Student: The target is an RNA-binding protein from Bacteroidota, possibly one domain of it: MRFQDERSIKDLINQLVDQNKLKPKLLEAQLIADWTRIVGEPIAKYTEKIQVHKGQLILHISSPALRNELSFQRKALADLINKELNCDFIEDVLVK

The starting antibody Fv has a heavy chain (HC) and a light chain (LC): VH: EVQLQESGPSLVKPSQTLSLTCSVTGDGVFSPGWSWIRKFPGNKLEYMGYILTEEDTYYHPSLKSRISITRDTSKNQHYLQLSSVTTEDTATYYCANNQLEYWGEGTLVTVSA VL: DIVLTQSPATLSVTPGDSVSLSCRASQSIGKYLHWYQQKSHESPRLLIKYVSYSESGIPSRFSGSGSGTDFTLSINSVETEDFGMYFCQQSNSDNYTFGGGTKLEIK

Predicted complex (target, then binder):
């Protein structure tokens, strides 16, 4: 029995990785574990909860002033997180 | 890439207030807060404090009565004020982001009569 | 204040040597320990953050280890551009402190 095409097998593997629901949960866990390193201690101190739903990062921030500040830097924060994770994981940020 | 540049007087008389400006340039960099650090003669570094928001600042305990860190977001500038200076405040002053990844070039400030 | 004691104060080496720089904290700081290089007439440069995470663009010959109170910066095969001052810094509390530095100089 012959493989039809090595490219077809690689394409199938890439689809499974892209559609694998486990990858988003693993990336979320990594983001939580690395949060302080990524954003620094002052911001981590005010971060109560971190959730990711379909590329949307939901941050629960206890300081009203910081919530407002972070809402103006949503794209920059997403870019920082993706750079530190080396993955296009976060598409948008919601600060609560 | 973010770039930081300190500016202000290089010579200040004792008892006066030292005022420095940090100008920040560069796009798209996440930077919710800024720090000031100084280096004394003899290579001793001292963290002076940070501003995260107008309501969230931190100052080194030894400086708390004399220091103020403020910002003007519309100008992308952060400011250090240190009052009642003495010759012991002679140092190179740096601004940096809160993670201390991006530093300005530093500015030498001499306090002398 | 959390005091960081760096040793030795001066380390004289020949390019190609491998060296270790020590930083000891007066109390446990977990993994909140960072390493900086400062060459003459330059600003500090972050090398290693949180004990062992290399900053972008830092040569792989730099590595960090340790936890709690005892930390080490290792430089495998020192190059001529590596000579200068090295500082550790802790961020376990908002009152960040720096060590007194180790001068790495050519023998």
């Amino acid at each position: 029995m012959r493989f039809q095409d090595e490219r077809s097998i690689k394409d199938l593997i890439n689809q499974l990785v892209d559609q694998n629901k486990l990858k988003p949960k693993l990336l979320e866990a990594q983001l939580i574990a690395d949060w302080t390193r990524i954003v620094g201690e002052p911001i981590a101190k005010y971060t109560e909860k971190i959730q990711v739903h379909k590329g949307q990062l939901i941050l629960h921030i206890s300081s009203p002033a910081l919530r407002n500040e972070l809402s103006f830097q949503r794209k920059a924060l997403a870019d920082l997180i993706n750079k530190e994770l080396n993955c296009d994981f976060i598409e948008d940020v919601l600060v609560k | 890439e973010v770039q930081l540049q300190e500016s202000g007087p290089s010579l200040v008389k004792p008892s006066q207030t030292l005022s420095l400006t940090c100008s920040v340039t560069g796009d798209g960099v996440f930077s919710p807060g800024w720090s000031w650090i100084r280096k004394f003669p003899g290579n001793k570094l001292e963290y002076m404090g940070y501003i995260l928001t107008e309501e969230d600042t931190y100052y080194h305990p030894s400086l708390k009565s004399r220091i103020s860190i403020t910002r003007d977001t519309s100008k992308n500038q952060h400011y250090l004020q240190l009052s009642s200076v003495t010759t012991e405040d002679t140092a190179t002053y740096y601004c940096a982001n809160n993670q201390l990844e991006y530093w300005g070039e530093g500015t030498l400030v001499t306090v002398s009569a | 204040d959390i005091v960081l004691t760096q040793s030795p104060a001066t380390l004289s080496v020949t390019p190609g040597d491998s060296v270790s720089l020590s930083c000891r904290a007066s109390q446990s700081i977990g993994k909140y320990l960072h390493w900086y290089q400062q060459k003459s007439h330059e600003s500090p440069r972050l090398l290693i953050k949180y004990v062992s995470y290399s900053e972008s663009g830092i040569p792989s010959r730099f590595s960090g280890s340790g936890s709690g109170t005892d930390f080490t910066l290792s430089i495998n095969s020192v190059e001529t551009e590596d000579f200068g001052m090295y500082f550790c810094q802790q961020s376990n509390s908002d009152n960040y402190t720096f060590g007194g530095g180790t001068k790495l100089e050519i023998k």

Where do they meet?

Tutor: On a largely helical surface. HC faces target residues including P42, Y46, L66, L70 and Q73, while LC faces R37 and E41. Numbering runs sequentially along each chain, and residues without a chain label belong to the target. All structures and binding changes here come from computation, not measurement.

Student: HC F30 lies against V39, L70, Q73, A76, L77 and L80; HC L52 against P42, I43, Y46 and L66; and HC D56 hydrogen-bonds to Y46 and S63. Which way does affinity move with F to G at position 30, L to F at 52 and D to T at 56?

Tutor: Sharply downward, in the prediction, with no reliable pose. Glycine probably leaves a hydrophobic patch uncovered, though all three replacements could contribute.

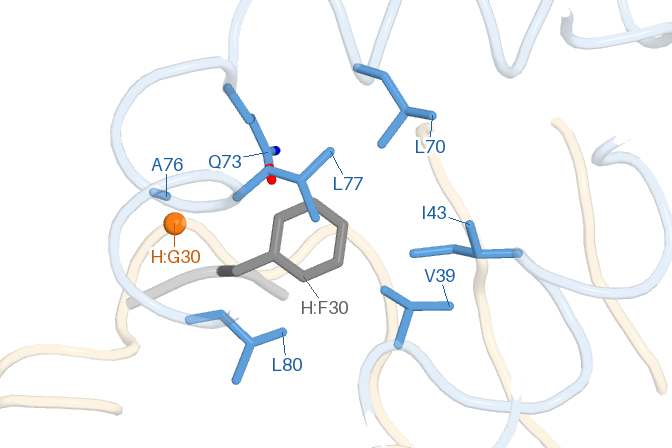
F to G at HC position 30 near target L70, L77 and L80, with old side chains gray, new ones orange and target residues blue. Here and below, any dashes link polar atoms that lie close in one sampled model; some don't hold up in repeat predictions, and the text doesn't count them.

Student: HC V29 grazes Q73 and A76, and LC Y32 rests on E41. True or false: V to I at HC position 29, F to Q at HC 30 and Y to S at LC 32 change binding very little.

Tutor: False; predicted binding deteriorates greatly, and the placement is uncertain. Polar glutamine may suit that leucine-rich patch poorly.

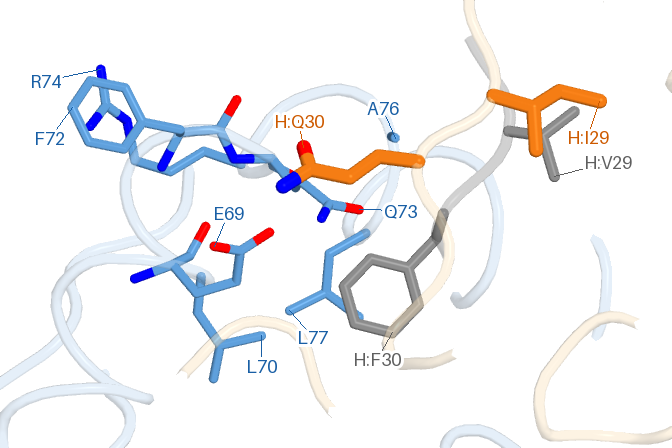
V to I at HC position 29 and F to Q at 30, overlaid on the earlier pose near target L70, Q73 and L77.

Student: HC P32 touches I43. Is binding better with P to I at position 32?

Tutor: Yes, it is predicted to be. Isoleucine keeps I43 and adds E69, L70 and Q73, probably filling space proline cannot. HC N98 gains a hydrogen bond to V39's backbone, while HC F30 loses V39 and HC T53 loses L66. This becomes the parent sequence, the best so far, on which the next step builds.

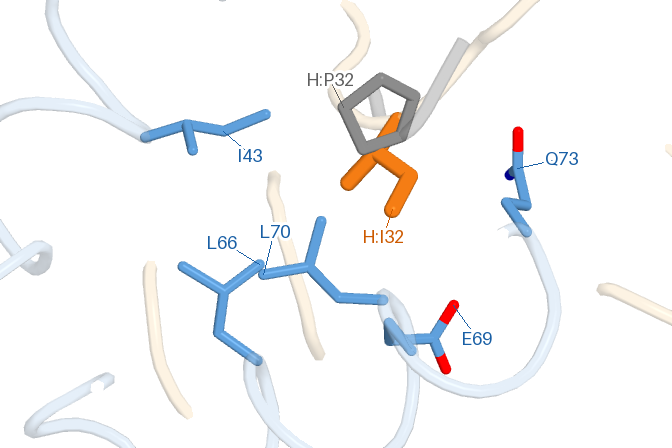
P to I at HC position 32, among target I43, E69, L70 and Q73.

Student: LC Y50 contacts R37 and E41, hydrogen-bonding to E41 and T36's backbone. Where does affinity go with Y to L at position 50?

Tutor: Far downward, as modelled. Leucine retains only the R37 contact. Its side chain cannot hydrogen-bond, which likely explains much of the loss.

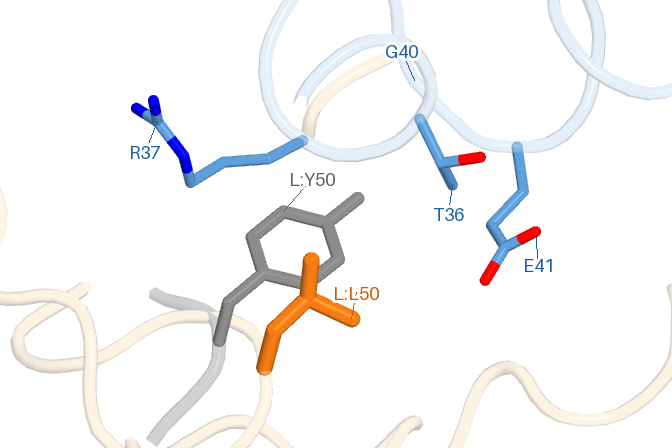
Y to L at LC position 50, beside target T36, R37 and E41.

Student: HC S31's backbone hydrogen-bonds to Q73, HC Q99 touches V39 and bonds to I38's backbone, and LC Y32 meets E41. True or false: S to I at HC position 31, Q to N at HC 99 and Y to P at LC 32 make little difference.

Tutor: False; computed binding improves, and all three enter the parent sequence. HC I31 keeps the backbone bond, HC N99 loses steady contact, and LC P32 only brushes E41. HC I32 trades Q73 for L66, and HC N98 loses its bond. These contacts do not explain the gain.

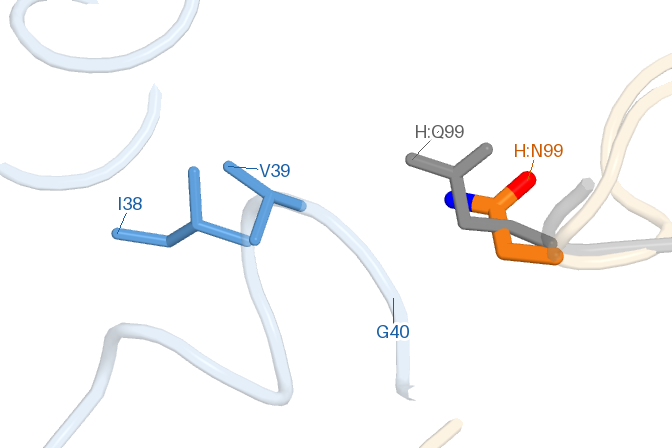
Q to N at HC position 99, near target I38, V39 and G40.

Student: HC I32 meets I43, L66, E69 and L70; HC D56 bonds to Y46, and LC S91 to E41. Do I to L at HC position 32, D to E at HC 56 and S to Y at LC 91 help?

Tutor: No, predicted binding is worse. Leucine keeps the same neighbours, glutamate bonds to S63 instead of Y46, and tyrosine touches E41 without bonding. Either lost hydrogen bond might matter.

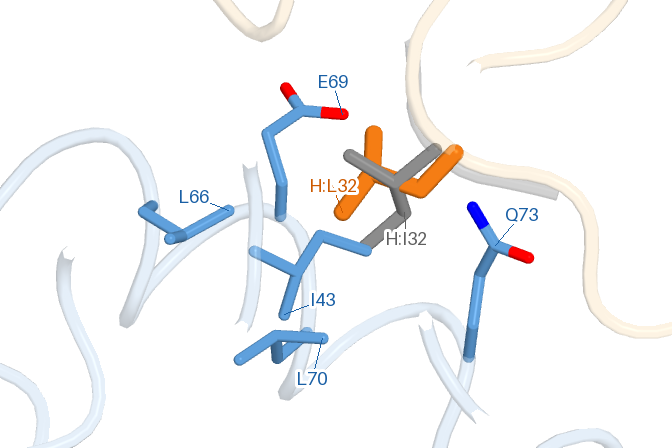
I to L at HC position 32, among target I43, L66, E69 and L70.

Student: HC W34 has no steady target contact. Which way does W to Y at position 34 move affinity?

Tutor: Nowhere; the prediction stays about level. Tyrosine makes no steady contact either, presumably the reason. The parent sequence stands.

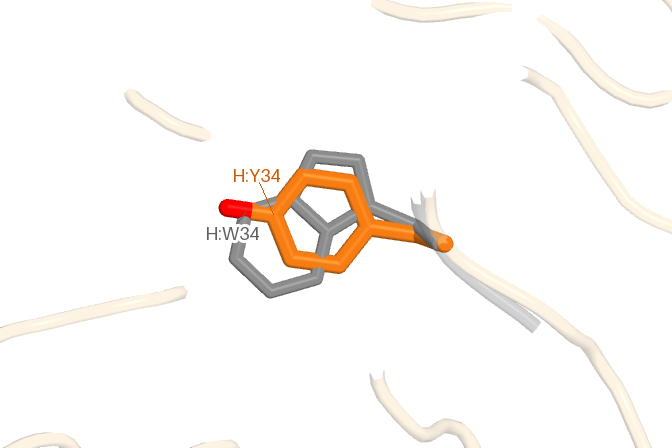
W to Y at HC position 34, with no target residue close enough to draw.

Student: Take HC V29 by Q73 and A76, HC I32 in its largely hydrophobic niche, and LC S91 bonded to E41. True or false: V to L at position 29, I to Q at 32 and S to N at 91 barely affect binding.

Tutor: False; modelled binding falls steeply, with no dependable pose. Burying a polar amide near L66 and L70 is one possible cause.

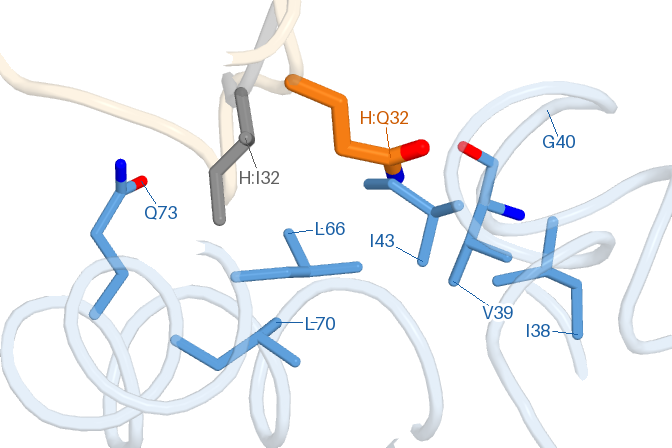
I to Q at HC position 32, overlaid on the earlier pose near target I43, L66 and L70.

Student: HC E101 and LC G30 lack steady contacts, and LC Y96 skims E41 and P42. Is binding better with E to N at position 101, G to S at 30 and Y to S at 96?

Tutor: Yes, the prediction improves, and all three join the parent sequence. None of the new residues touches the target steadily, and HC I32 loses I43, so any benefit is presumably indirect.

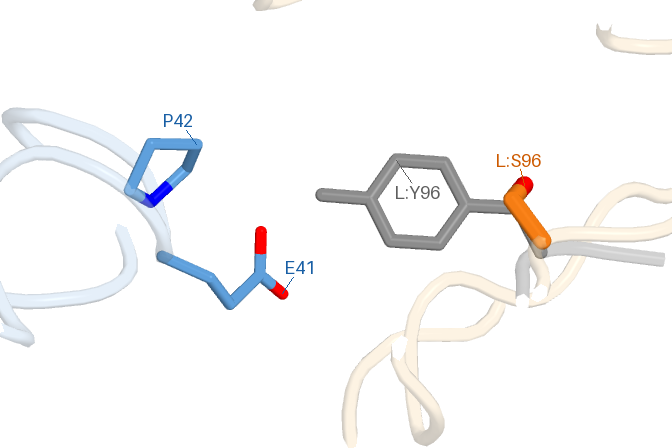
Y to S at LC position 96, near target E41 and P42.

Student: HC T53 now touches A65 and L66. Where does T to I at position 53 take affinity?

Tutor: Predicted affinity stays roughly put. Isoleucine touches only A65, suggesting that another β-branched residue fits but adds nothing. Threonine stays.

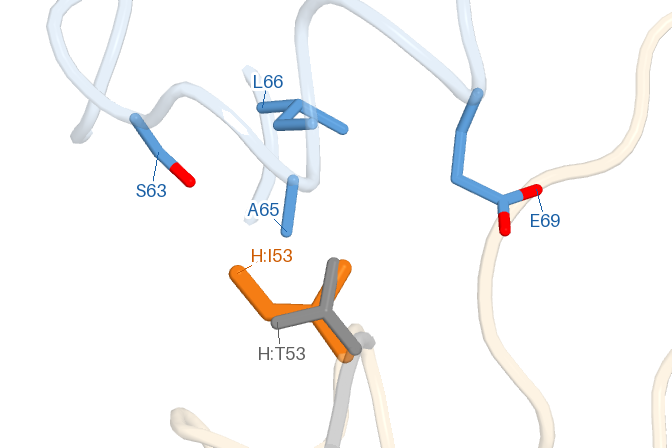
T to I at HC position 53, beside target A65 and L66.

Student: At that same spot by A65 and L66, true or false: T to R at HC position 53 changes little.

Tutor: False; computed binding is much worse, and no pose is convincing. A long, charged side chain probably fits badly where compact ones are tolerated.

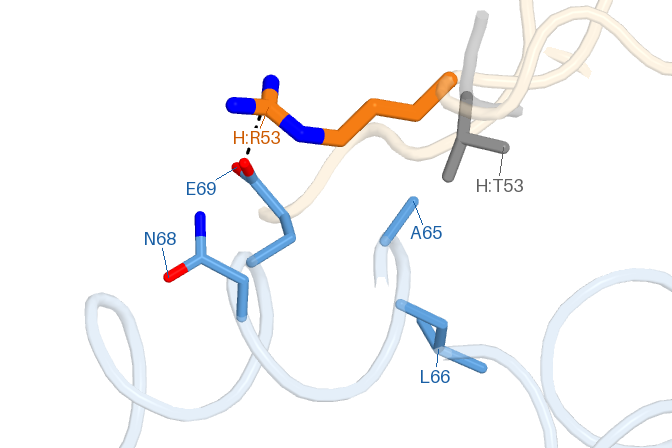
T to R at HC position 53, near target A65, L66 and E69.

Student: HC F30 covers its patch, now including I43; HC L52 meets P42, Y46 and L66; LC Y50 bonds to E41. Do F to Y at position 30, L to F at 52 and Y to F at 50 improve binding?

Tutor: No, it is predicted to be far worse, without a trustworthy pose. Added bulk at HC 52 or the missing hydroxyl at LC 50 could be responsible, and HC Y30 may contribute.

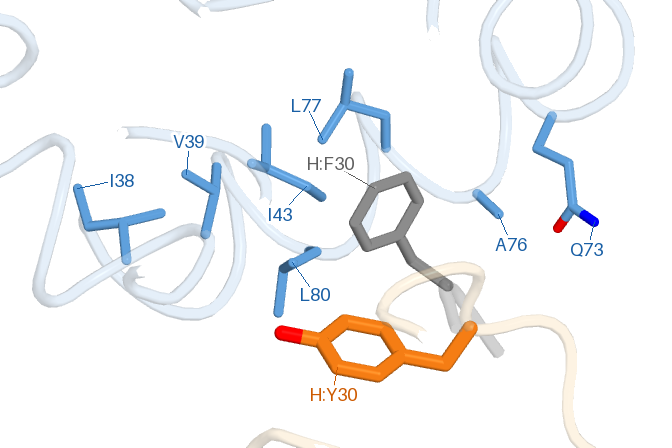
F to Y at HC position 30, near target Q73, L77 and L80.

Student: HC L52 still spans P42, Y46 and L66. Which way does affinity move with just L to I at position 52?

Tutor: Downward, in the model. Isoleucine keeps only P42. HC I32 swaps L66 for I43, and HC Y50 loses P42. Shape seems to matter here beyond hydrophobicity, since the two side chains are isomers.

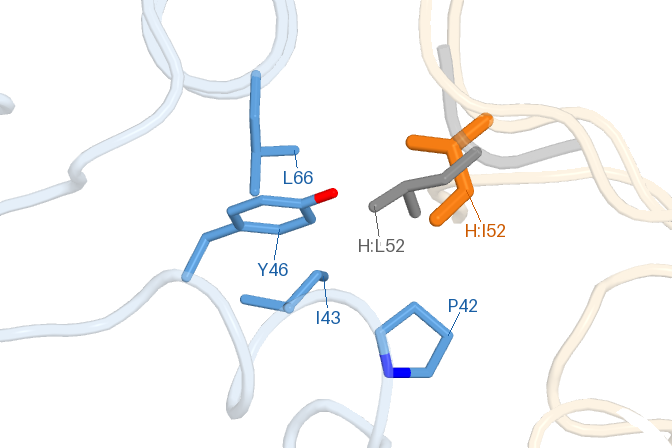
L to I at HC position 52, among target P42, Y46 and L66.

Student: Return to HC F30 on the leucines, HC L52 by Y46, and LC Y50 on R37 and E41. True or false: F to Q at position 30, L to F at 52 and Y to E at 50 leave binding much the same.

Tutor: False; predicted binding drops heavily, and the pose is unresolved. Glutamate may repel E41, but both HC replacements have also appeared in other poor combinations.

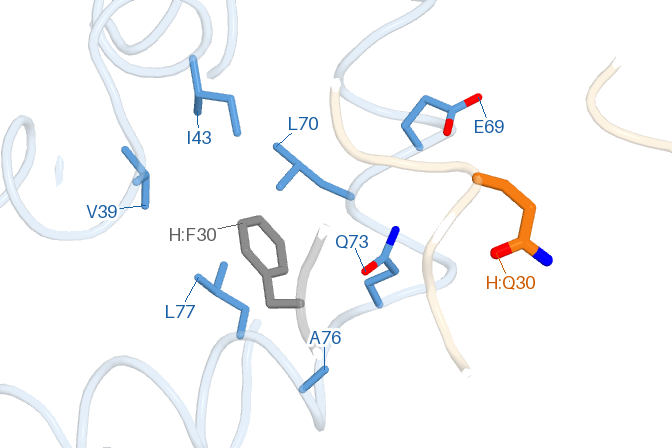
F to Q at HC position 30, overlaid on the earlier pose near target L70, Q73 and L77.

Student: HC N98 only just reaches P42. Is binding better with N to G at position 98?

Tutor: No, it is expected to be worse. Glycine makes no steady contact, while HC I32 regains I43. The contacts explain little; perhaps glycine loosens the loop.

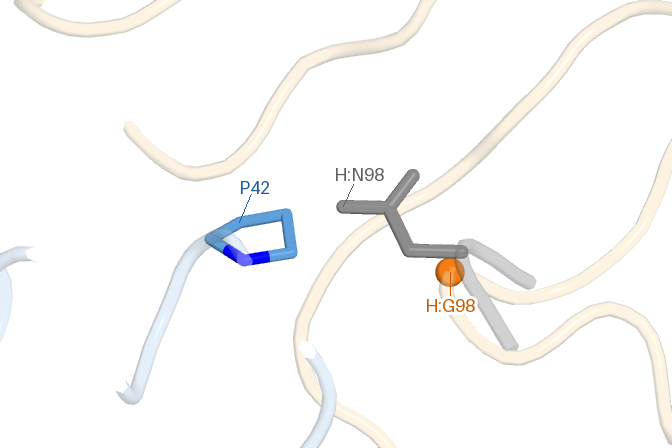
N to G at HC position 98, near target P42.

Student: HC F30 sits on its patch, HC D56 bonds to Y46, and LC Y53 leans on R37. Where does affinity go with F to Y at position 30, D to E at 56 and Y to F at 53?

Tutor: Downward, by prediction. HC Y30 keeps the patch except I43, LC F53 keeps R37, and HC E56 again bonds to S63 instead of Y46. That switch may cost something, but it is never tested alone.

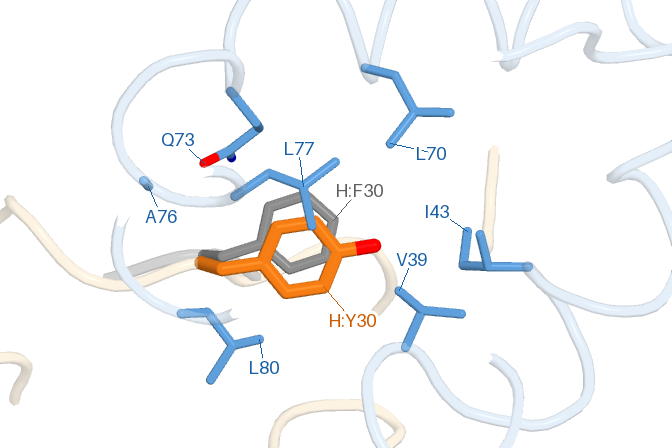
F to Y at HC position 30, among target I43, L70, L77 and L80.

Student: Which design is best overall?

Tutor: The parent sequence from step nine, with HC I31, I32, N99 and N101, and LC S30, P32 and S96. It is predicted to bind far better than the start, with a confidently modelled interface: VH: EVQLQESGPSLVKPSQTLSLTCSVTGDGVFIIGWSWIRKFPGNKLEYMGYILTEEDTYYHPSLKSRISITRDTSKNQHYLQLSSVTTEDTATYYCANNNLNYWGEGTLVTVSA VL: DIVLTQSPATLSVTPGDSVSLSCRASQSISKPLHWYQQKSHESPRLLIKYVSYSESGIPSRFSGSGSGTDFTLSINSVETEDFGMYFCQQSNSDNSTFGGGTKLEIK

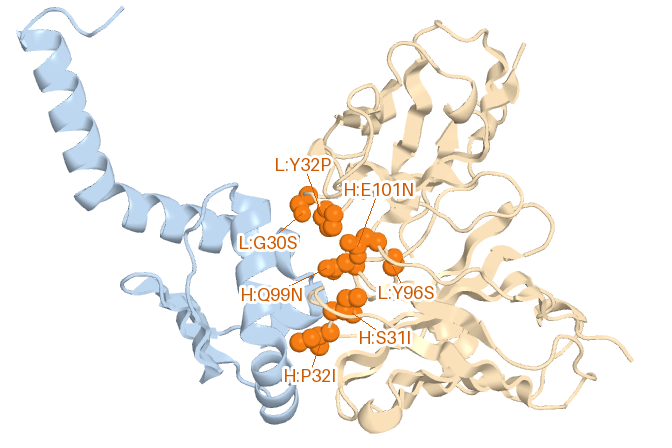
The final complex, with the target pale blue, the binder pale orange and changed side chains as orange spheres.

Student: What does this target want from a binder?

Tutor: The predictions favor hydrophobic HC contacts: isoleucine at 32 against L66 and L70, leucine at 52 against P42, Y46 and L66, and phenylalanine at 30 over L70, L77 and L80, though that position only changes alongside others. They also favor a compact residue at HC 53, asparagine over glycine at HC 98, and LC Y50 hydrogen-bonding to E41.

The best model also keeps hydrogen bonds from HC D56 to Y46 and LC S91 to E41, plus salt bridges from HC R71 to E69 and LC K49 to E84. The predictions argue against leucine at LC 50, isoleucine at HC 52, arginine at HC 53 and, less certainly, glutamine at HC 30 or 32 and phenylalanine at HC 52.